User: The target is the type III secretion apparatus protein OrgA_MxiK from Yersinia ruckeri.

Target sequence: MQDLQILLSPGSYFHHDHMNRPYHGLSEMLQAIQNQYLIEKFQLPLPEKMTSNLPPMIKKSWGNLREIAWGLGLLSLDTTHCPYFLSPADVEMRKYVLAETRSTLLMAEKISTVTPNHIVAAGAVQIIDLISLFDPMLKSRSEYMFSNQVRRLLGSFYFPRQPYNVVEKVCHYVGR

Starting minibinder: MKDMSRKELRAEVKKLKTDLREIAELIDPYKADYRAAPPGSQKAKSYLEFINYLKGQYKLTAARRAEAIQLLS

Predicted structure:
């Protein structure tokens, strides 16, 4: 996703929980009005230069951050008792990342009941922290890509941070 | 605007008329959503905030169109 879209068009990627009406059905003029409204309402920082400090991999993956968060959550949580919401693609992603990284995965402390929102939250905290490390002005933008339920979980549990090469392989898998 | 040709100003007046219609047409369903929402709810407050924002954009757009018309006179 281009820097200008990330910075000026939050309506194009924000989770619908933060939106008053669907973005993609609006004219270009109405989309611009909604984007400016979101920038003002959520006090989204704007740099003097309209550029980001994101690594190319993260910038390319911006439209897929929810899927990347899901993948990172699957790698970070014990999901052995949650097979009903794991797809064959989820199983293949895990095999791919483990084979490609040869890294010991960092596992969260045991959670008595793991839900899909826990999985997304476990990955979301990691990708948001990584984005904030590279470009702090994009932290809030990345947080609003997630539902209110996921956002409430971000501060409730400790979730580990996988090594960058693990994150990179999840990004590559989701972007394939 | 002061640096626009007469051809550009005529196009701007036409474009701004369309923009005003689109803003007004968006306000109506938002008013309906506001009336349907529970009174005093966060939903109602959010709808009203955006309605007031759209009304402000309508006024600014109308003023810009009036300026373009004046420059053509």
């Amino acid at each position: 996703m281009q820097d200008l879209q990330i910075l000026l068009s939050p309506g194009s990627y924000f989770h619908h929980d933060h939106m008053n009406r669907p973005y993609h059905g609006l004219s270009e003029m109405l989309q611009a009005i909604q984007n400016q409204y979101l920038i003002e309402k959520f006090q989204l920082p704007l740099p003097e230069k309209m550029t980001s400090n994101l690594p190319p991999m993260i910038k390319k993956s911006w439209g897929n951050l929810r899927e990347i968060a899901w993948g990172l959550g699957l790698l970070s949580l014990d999901t052995t008792h949650c097979p009903y919401f794991l797809s064959p693609a989820d199983v293949e992603m895990r095999k791919y990342v483990l084979a490609e990284t040869r890294s010991t995965l960092l596992m969260a402390e045991k959670i008595s009941t793991v839900t899909p929102n826990h999985i997304v939250a476990a990955g979301a905290v990691q990708i948001i922290d990584l984005i904030s490390l590279f470009d702090p002005m994009l932290k809030s933008r990345s947080e609003y890509m997630f539902s209110n339920q996921v956002r409430r979980l971000l501060g409730s549990f400790y979730f580990p941070r996988q090594p960058y090469n693990v994150v990179e392989k999840v990004c590559h898998y989701v972007g394939r | 605007m002061k640096d626009m040709s007469r051809k550009e100003l005529r196009a701007e007046v036409k474009k701004l008329k369309t923009d005003l219609r689109e803003i007004a047409e968006l306000i109506d369903p938002y008013k309906a959503d506001y009336r349907a929402a529970p009174p005093g709810s966060q939903k109602a407050k959010s709808y009203l905030e955006f309605i007031n924002y759209l009304k402000g954009q309508y006024k600014l757009t109308a003023a810009r169109r009036a300026e373009a018309i004046q420059l053509l006179s």

Expert: None of these binders has been made or tested; all structures and binding effects are predictions.

User: What's the predicted binding outcome of the first trial, Q57D?

Expert: A large reduction. Gln57, on the binder's second helix, rests against target Ile33, and with aspartate there is no reliable bound pose. A shorter, charged side chain probably suits that hydrophobic neighbour poorly.

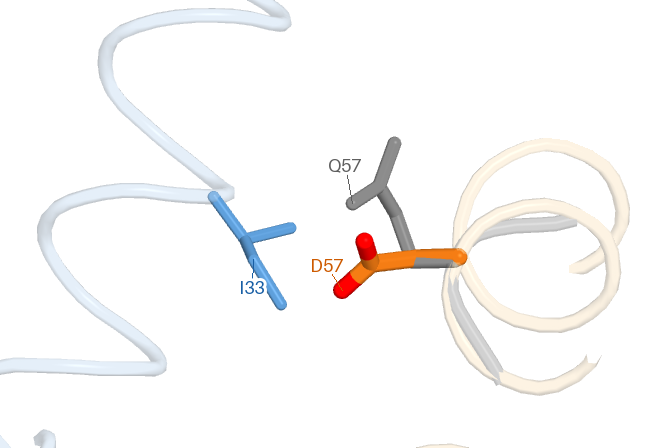
Q57D is overlaid on the starting pose near target Ile33, with the old side chain gray, the new one orange and target residues blue. Only one of the repeated predictions is pictured each time, with dashes for its possible hydrogen bonds; the text follows the consensus of the predictions, so the two can differ.

User: Is L26V with D33Y a help, a hindrance or neither for binding?

Expert: A major hindrance, as modelled. On the binder's first helix, Leu26 contacts target Leu30 and Asp33 forms a salt bridge with target Arg21. The variant cannot be placed with confidence. Valine has less reach and tyrosine lacks the charge, so either mutation could be responsible.

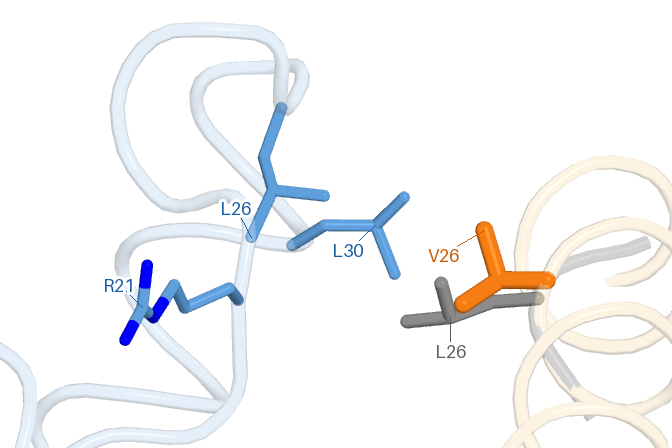
L26V is shown with target Arg21, Leu26 and Leu30.

User: Does a variant with P29A and L54F gain or lose affinity?

Expert: Neither; predicted affinity is about the same, so the starting design remains the current lead. Binder Pro29 and Leu54 only graze the target, whereas Ala29 makes a backbone hydrogen bond to target Arg21 and Phe54 lies against target Ile33. Binder Tyr53 adds packing and a hydrogen bond with target Glu40, but binder Tyr30 loses its hydrogen bond to the Arg21 backbone. These changes may offset each other.

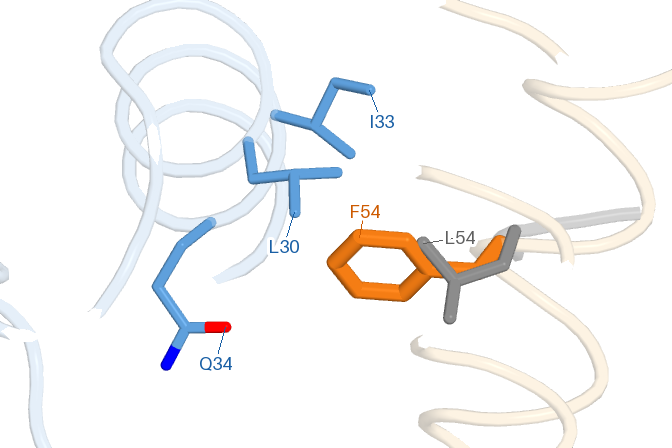
L54F is shown with target Leu30, Ile33 and Gln34.

User: Do A11K and Y47T make a weaker or stronger partner?

Expert: Weaker, the prediction suggests. Binder Ala11 has no steady target contact, and binder Tyr47 only brushes target Asn20. The variant's pose is uncertain, and those sparse contacts don't explain the loss.

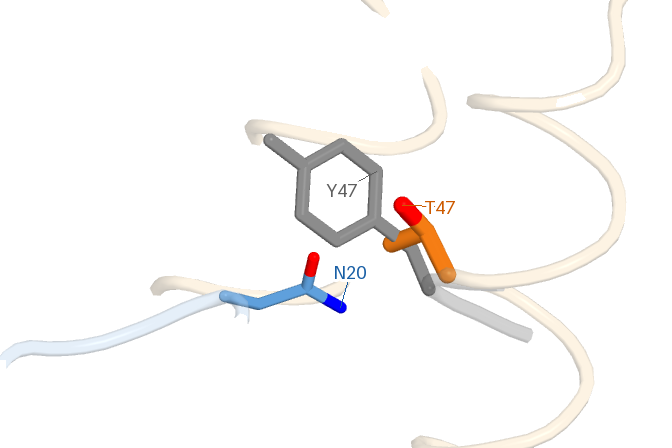
Y47T is shown with target Asn20.

User: Should E49L with Q57M be considered a gain-of-binding variant?

Expert: No, predicted binding drops sharply. Binder Glu49 lightly touches target Tyr37 and Lys41, and binder Gln57 meets target Ile33. Making both binder residues nonpolar leaves no dependable pose, though their effects can't be separated.

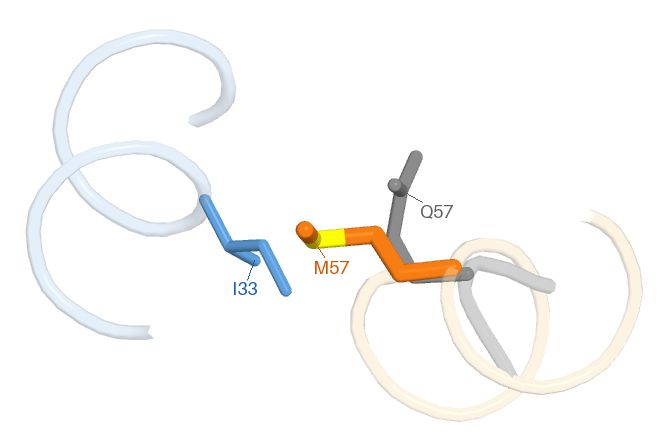
Q57M is overlaid on the starting pose near target Ile33.

User: What's the binding outcome of P29L?

Expert: A predicted improvement, making this the current lead. Where proline skims target Arg21, binder Leu29 forms a backbone hydrogen bond with it, and binder Phe50 gains contact with target Gln34. Removing proline may relax the first helix. However, Ala29 makes the same bond alongside L54F without a net gain, so the bond may not be the whole explanation.

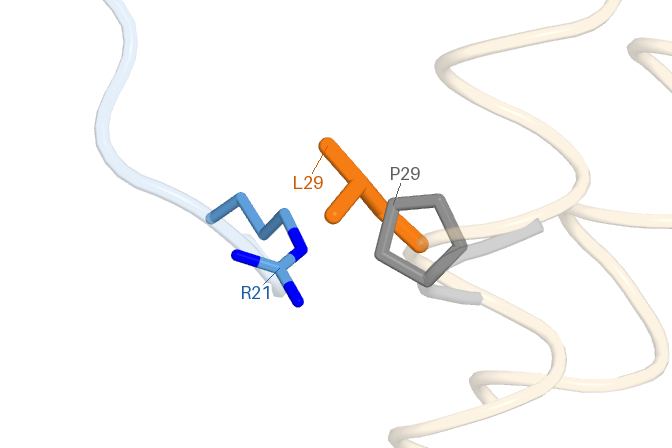
P29L is shown with target Arg21.

User: What's your verdict on adding only D33Y: help, hindrance or neither?

Expert: A severe hindrance to predicted binding. Tyrosine cannot replace the salt bridge from binder Asp33 to target Arg21, and no convincing pose emerges. With this mutation isolated, the charge pair looks important.

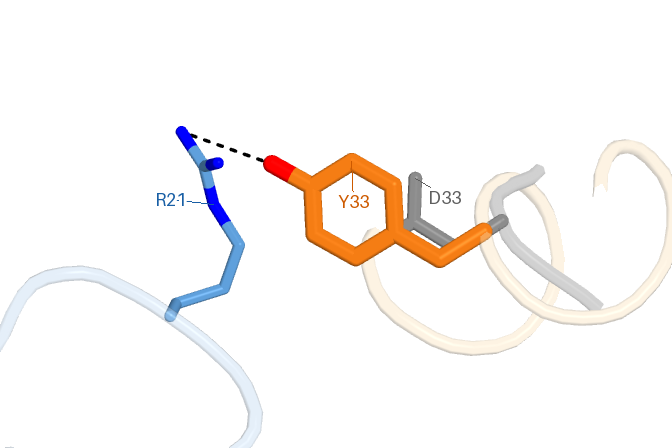
D33Y is shown with target Arg21.

User: Does Y53P gain or lose affinity compared with the current lead?

Expert: It loses a great deal of predicted affinity. Binder Tyr53 lies across target Ile33, Tyr37 and Glu40, while the variant has no settled placement. Proline removes the aromatic surface and probably distorts the second helix too.

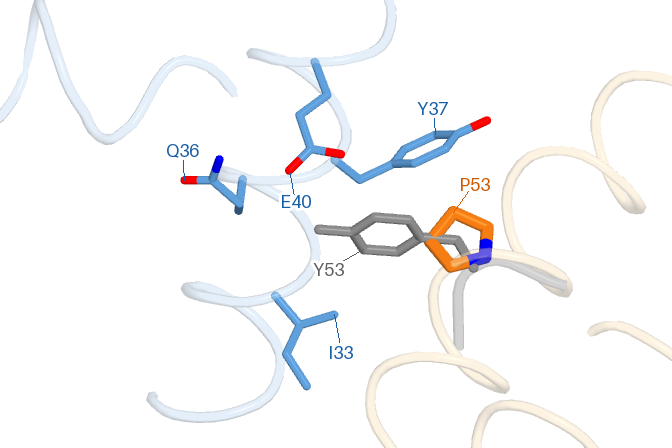
Y53P is overlaid on the earlier pose beside target Ile33, Gln36, Tyr37 and Glu40.

User: Is the variant with Y30R and Y53F a weaker or stronger partner?

Expert: Much weaker, as computed. Binder Tyr30 contacts target Asn20 and Arg21 and hydrogen-bonds to the latter's backbone, while binder Tyr53 covers the target helix. The new pose is unreliable. Arginine may repel target Arg21, and phenylalanine lacks tyrosine's hydroxyl; either could matter.

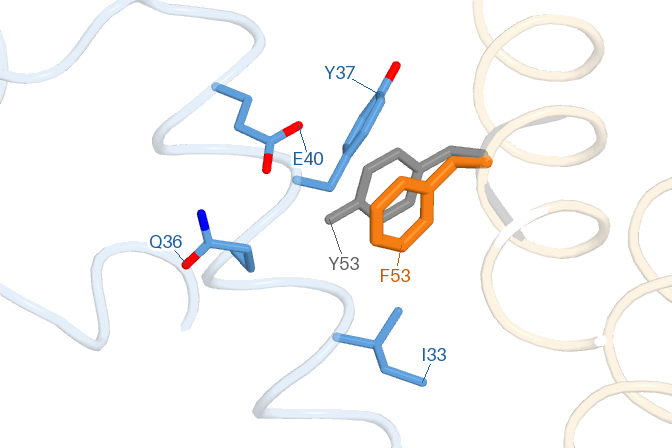
Y53F is overlaid on the earlier pose beside target Ile33, Gln36, Tyr37 and Glu40.

User: Does E49T count as a gain-of-binding mutation?

Expert: No, it is predicted to lose binding heavily. In the current lead, binder Glu49 leans on target Tyr37, hydrogen-bonds to it and forms a salt bridge with target Lys41. Short, neutral threonine probably cannot maintain that network, and the variant has no clear binding position.

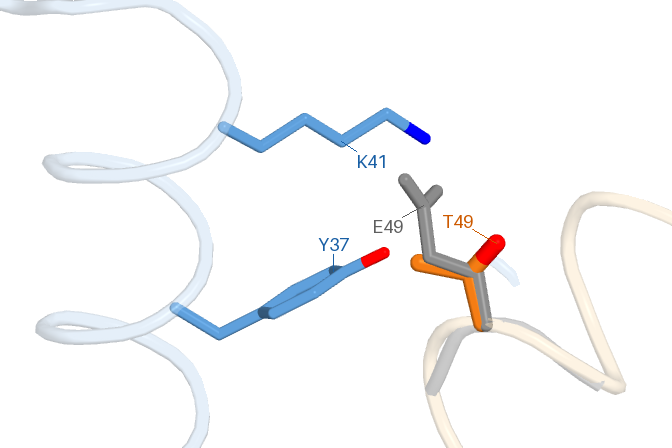
E49T is overlaid on the earlier pose near target Tyr37 and Lys41.

User: What does F50Y do to binding?

Expert: It brings a predicted improvement and joins P29L in the current lead. Binder Phe50 contacts target Gln34 and Tyr37; tyrosine keeps only the Tyr37 contact, while binder Leu29 now nestles against target Arg21. The aromatic packing survives, but the contacts don't show why the added hydroxyl helps.

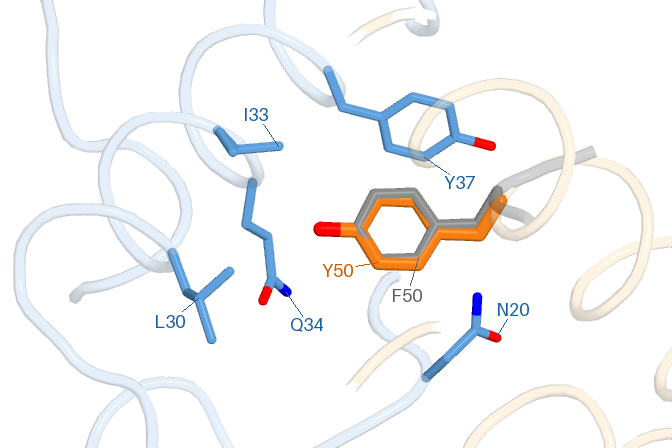
F50Y is shown with target Asn20, Leu30, Ile33, Gln34 and Tyr37.

User: Is Y53M a help, a hindrance or neither?

Expert: A large hindrance in the prediction. The ring of binder Tyr53 sits against target Ile33 and Tyr37, and methionine yields no trustworthy pose. A flexible chain seems a poor substitute for that broad, flat surface.

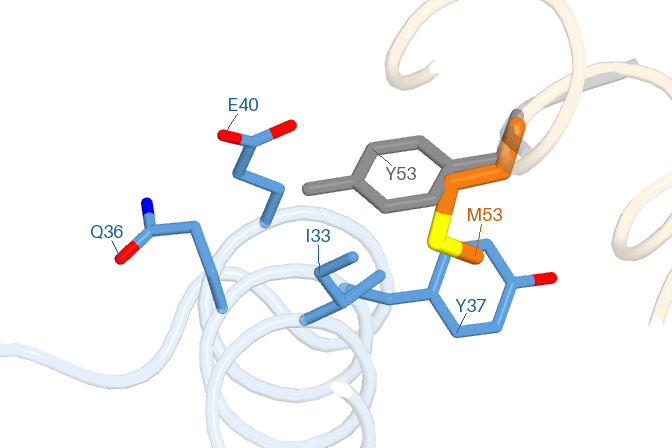
Y53M is overlaid on the earlier pose beside target Ile33, Gln36, Tyr37 and Glu40.

User: Explain whether Y30K gains or loses affinity.

Expert: Its computed affinity falls steeply. Binder Tyr30 rests on target Asn20 and Arg21, and with lysine the pose becomes doubtful. As with the earlier arginine, a positive charge beside target Arg21 is a plausible cause.

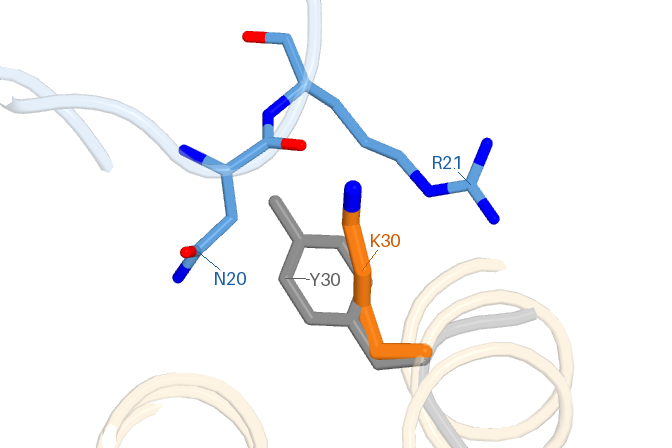
Y30K is overlaid on the earlier pose near target Asn20 and Arg21.

User: Is the Y53L variant a weaker or stronger partner?

Expert: Far weaker, by prediction. Leucine replaces the binder ring that meets target Ile33 and Tyr37, and no well-defined complex results. Since leucine is hydrophobic and favors helices, those properties alone appear insufficient here.

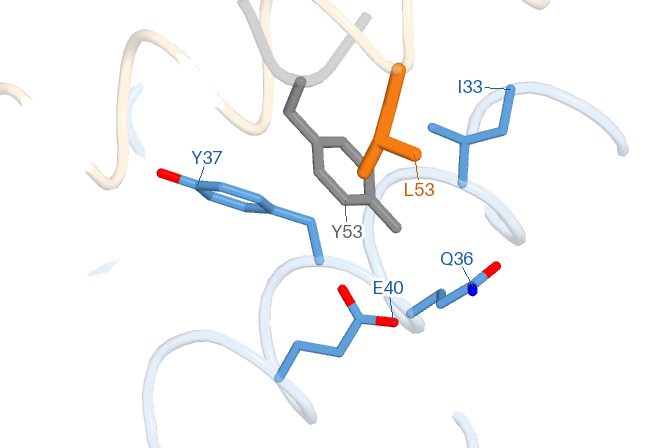
Y53L is shown with target Ile33, Gln36, Tyr37 and Glu40.

User: Should Y30N with S46D be considered a gain-of-binding variant?

Expert: Yes, predicted binding rises greatly, and both mutations enter the current lead. Binder Ser46 hydrogen-bonds to target Asn20, whereas Asp46 forms a salt bridge with target Lys41. Binder Asn30 keeps tyrosine's contact with target Arg21 but not with Asn20. Elsewhere, binder Tyr50 reaches target Asn20, binder Glu22 meets target Leu30, and binder Leu29 loses its backbone hydrogen bond. The new charge pair and the smaller residue at position 30 may both help, but neither mutation is tried alone.

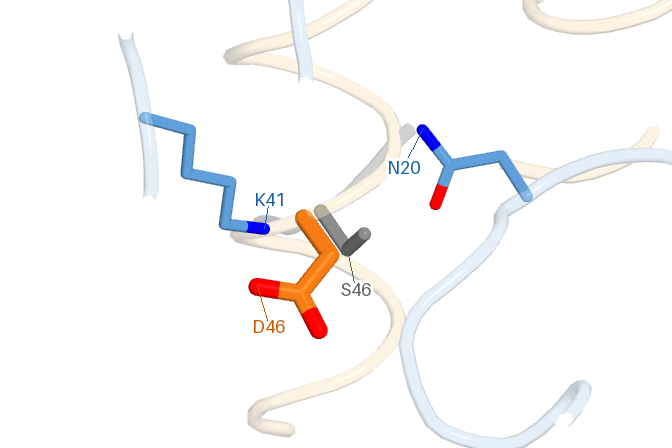
S46D is shown with target Asn20 and Lys41.

User: What's the binding outcome of E49F?

Expert: A large predicted reduction. Binder Phe49 still touches target Tyr37, but glutamate's hydrogen bond to that residue and its salt bridge with target Lys41 are gone. Together with E49T, this suggests the position depends on glutamate's reach and polar interactions.

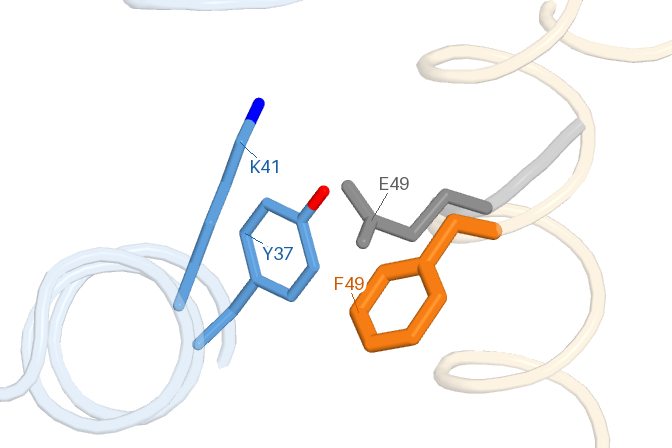
E49F is shown with target Tyr37 and Lys41.

User: Which design is best overall?

Expert: The one carrying P29L, Y30N, S46D and F50Y. It is predicted to bind far better than the start, with a confidently modelled interface.

Its sequence: MKDMSRKELRAEVKKLKTDLREIAELIDLNKADYRAAPPGSQKAKDYLEYINYLKGQYKLTAARRAEAIQLLS

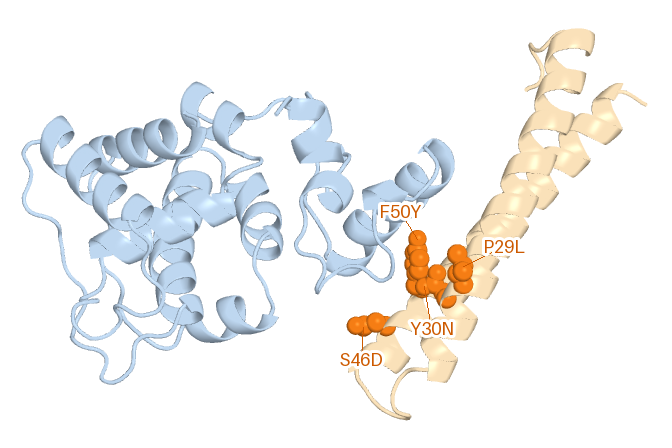
The final complex shows the target in pale blue and the binder in pale orange, with side chains that differ from the start as orange spheres.

User: What does this target want from a binder?

Expert: The predictions favor packing along the target's helix, flanked by acidic partners for its Arg21 and Lys41.

On the binder's first helix, Asp19, Glu22, Ile23 and Leu26 together cover target Met29, Leu30 and Ile33, although no trial isolates their roles. Near target Arg21, the predictions favor binder Asp33 for its salt bridge and leucine over proline at position 29. Position 30 accepts neutral asparagine, at least alongside Asp46.

On the second helix, they favor Asp46 and Glu49 facing target Lys41, Tyr50 against target Asn20 and Tyr37, Tyr53 across target Ile33 and Tyr37, and neutral Gln57 beside target Ile33.

In the binder, they disfavor a positive charge at position 30, losing the acid at 33 or 49, aspartate at 57, and proline, methionine or leucine in place of Tyr53.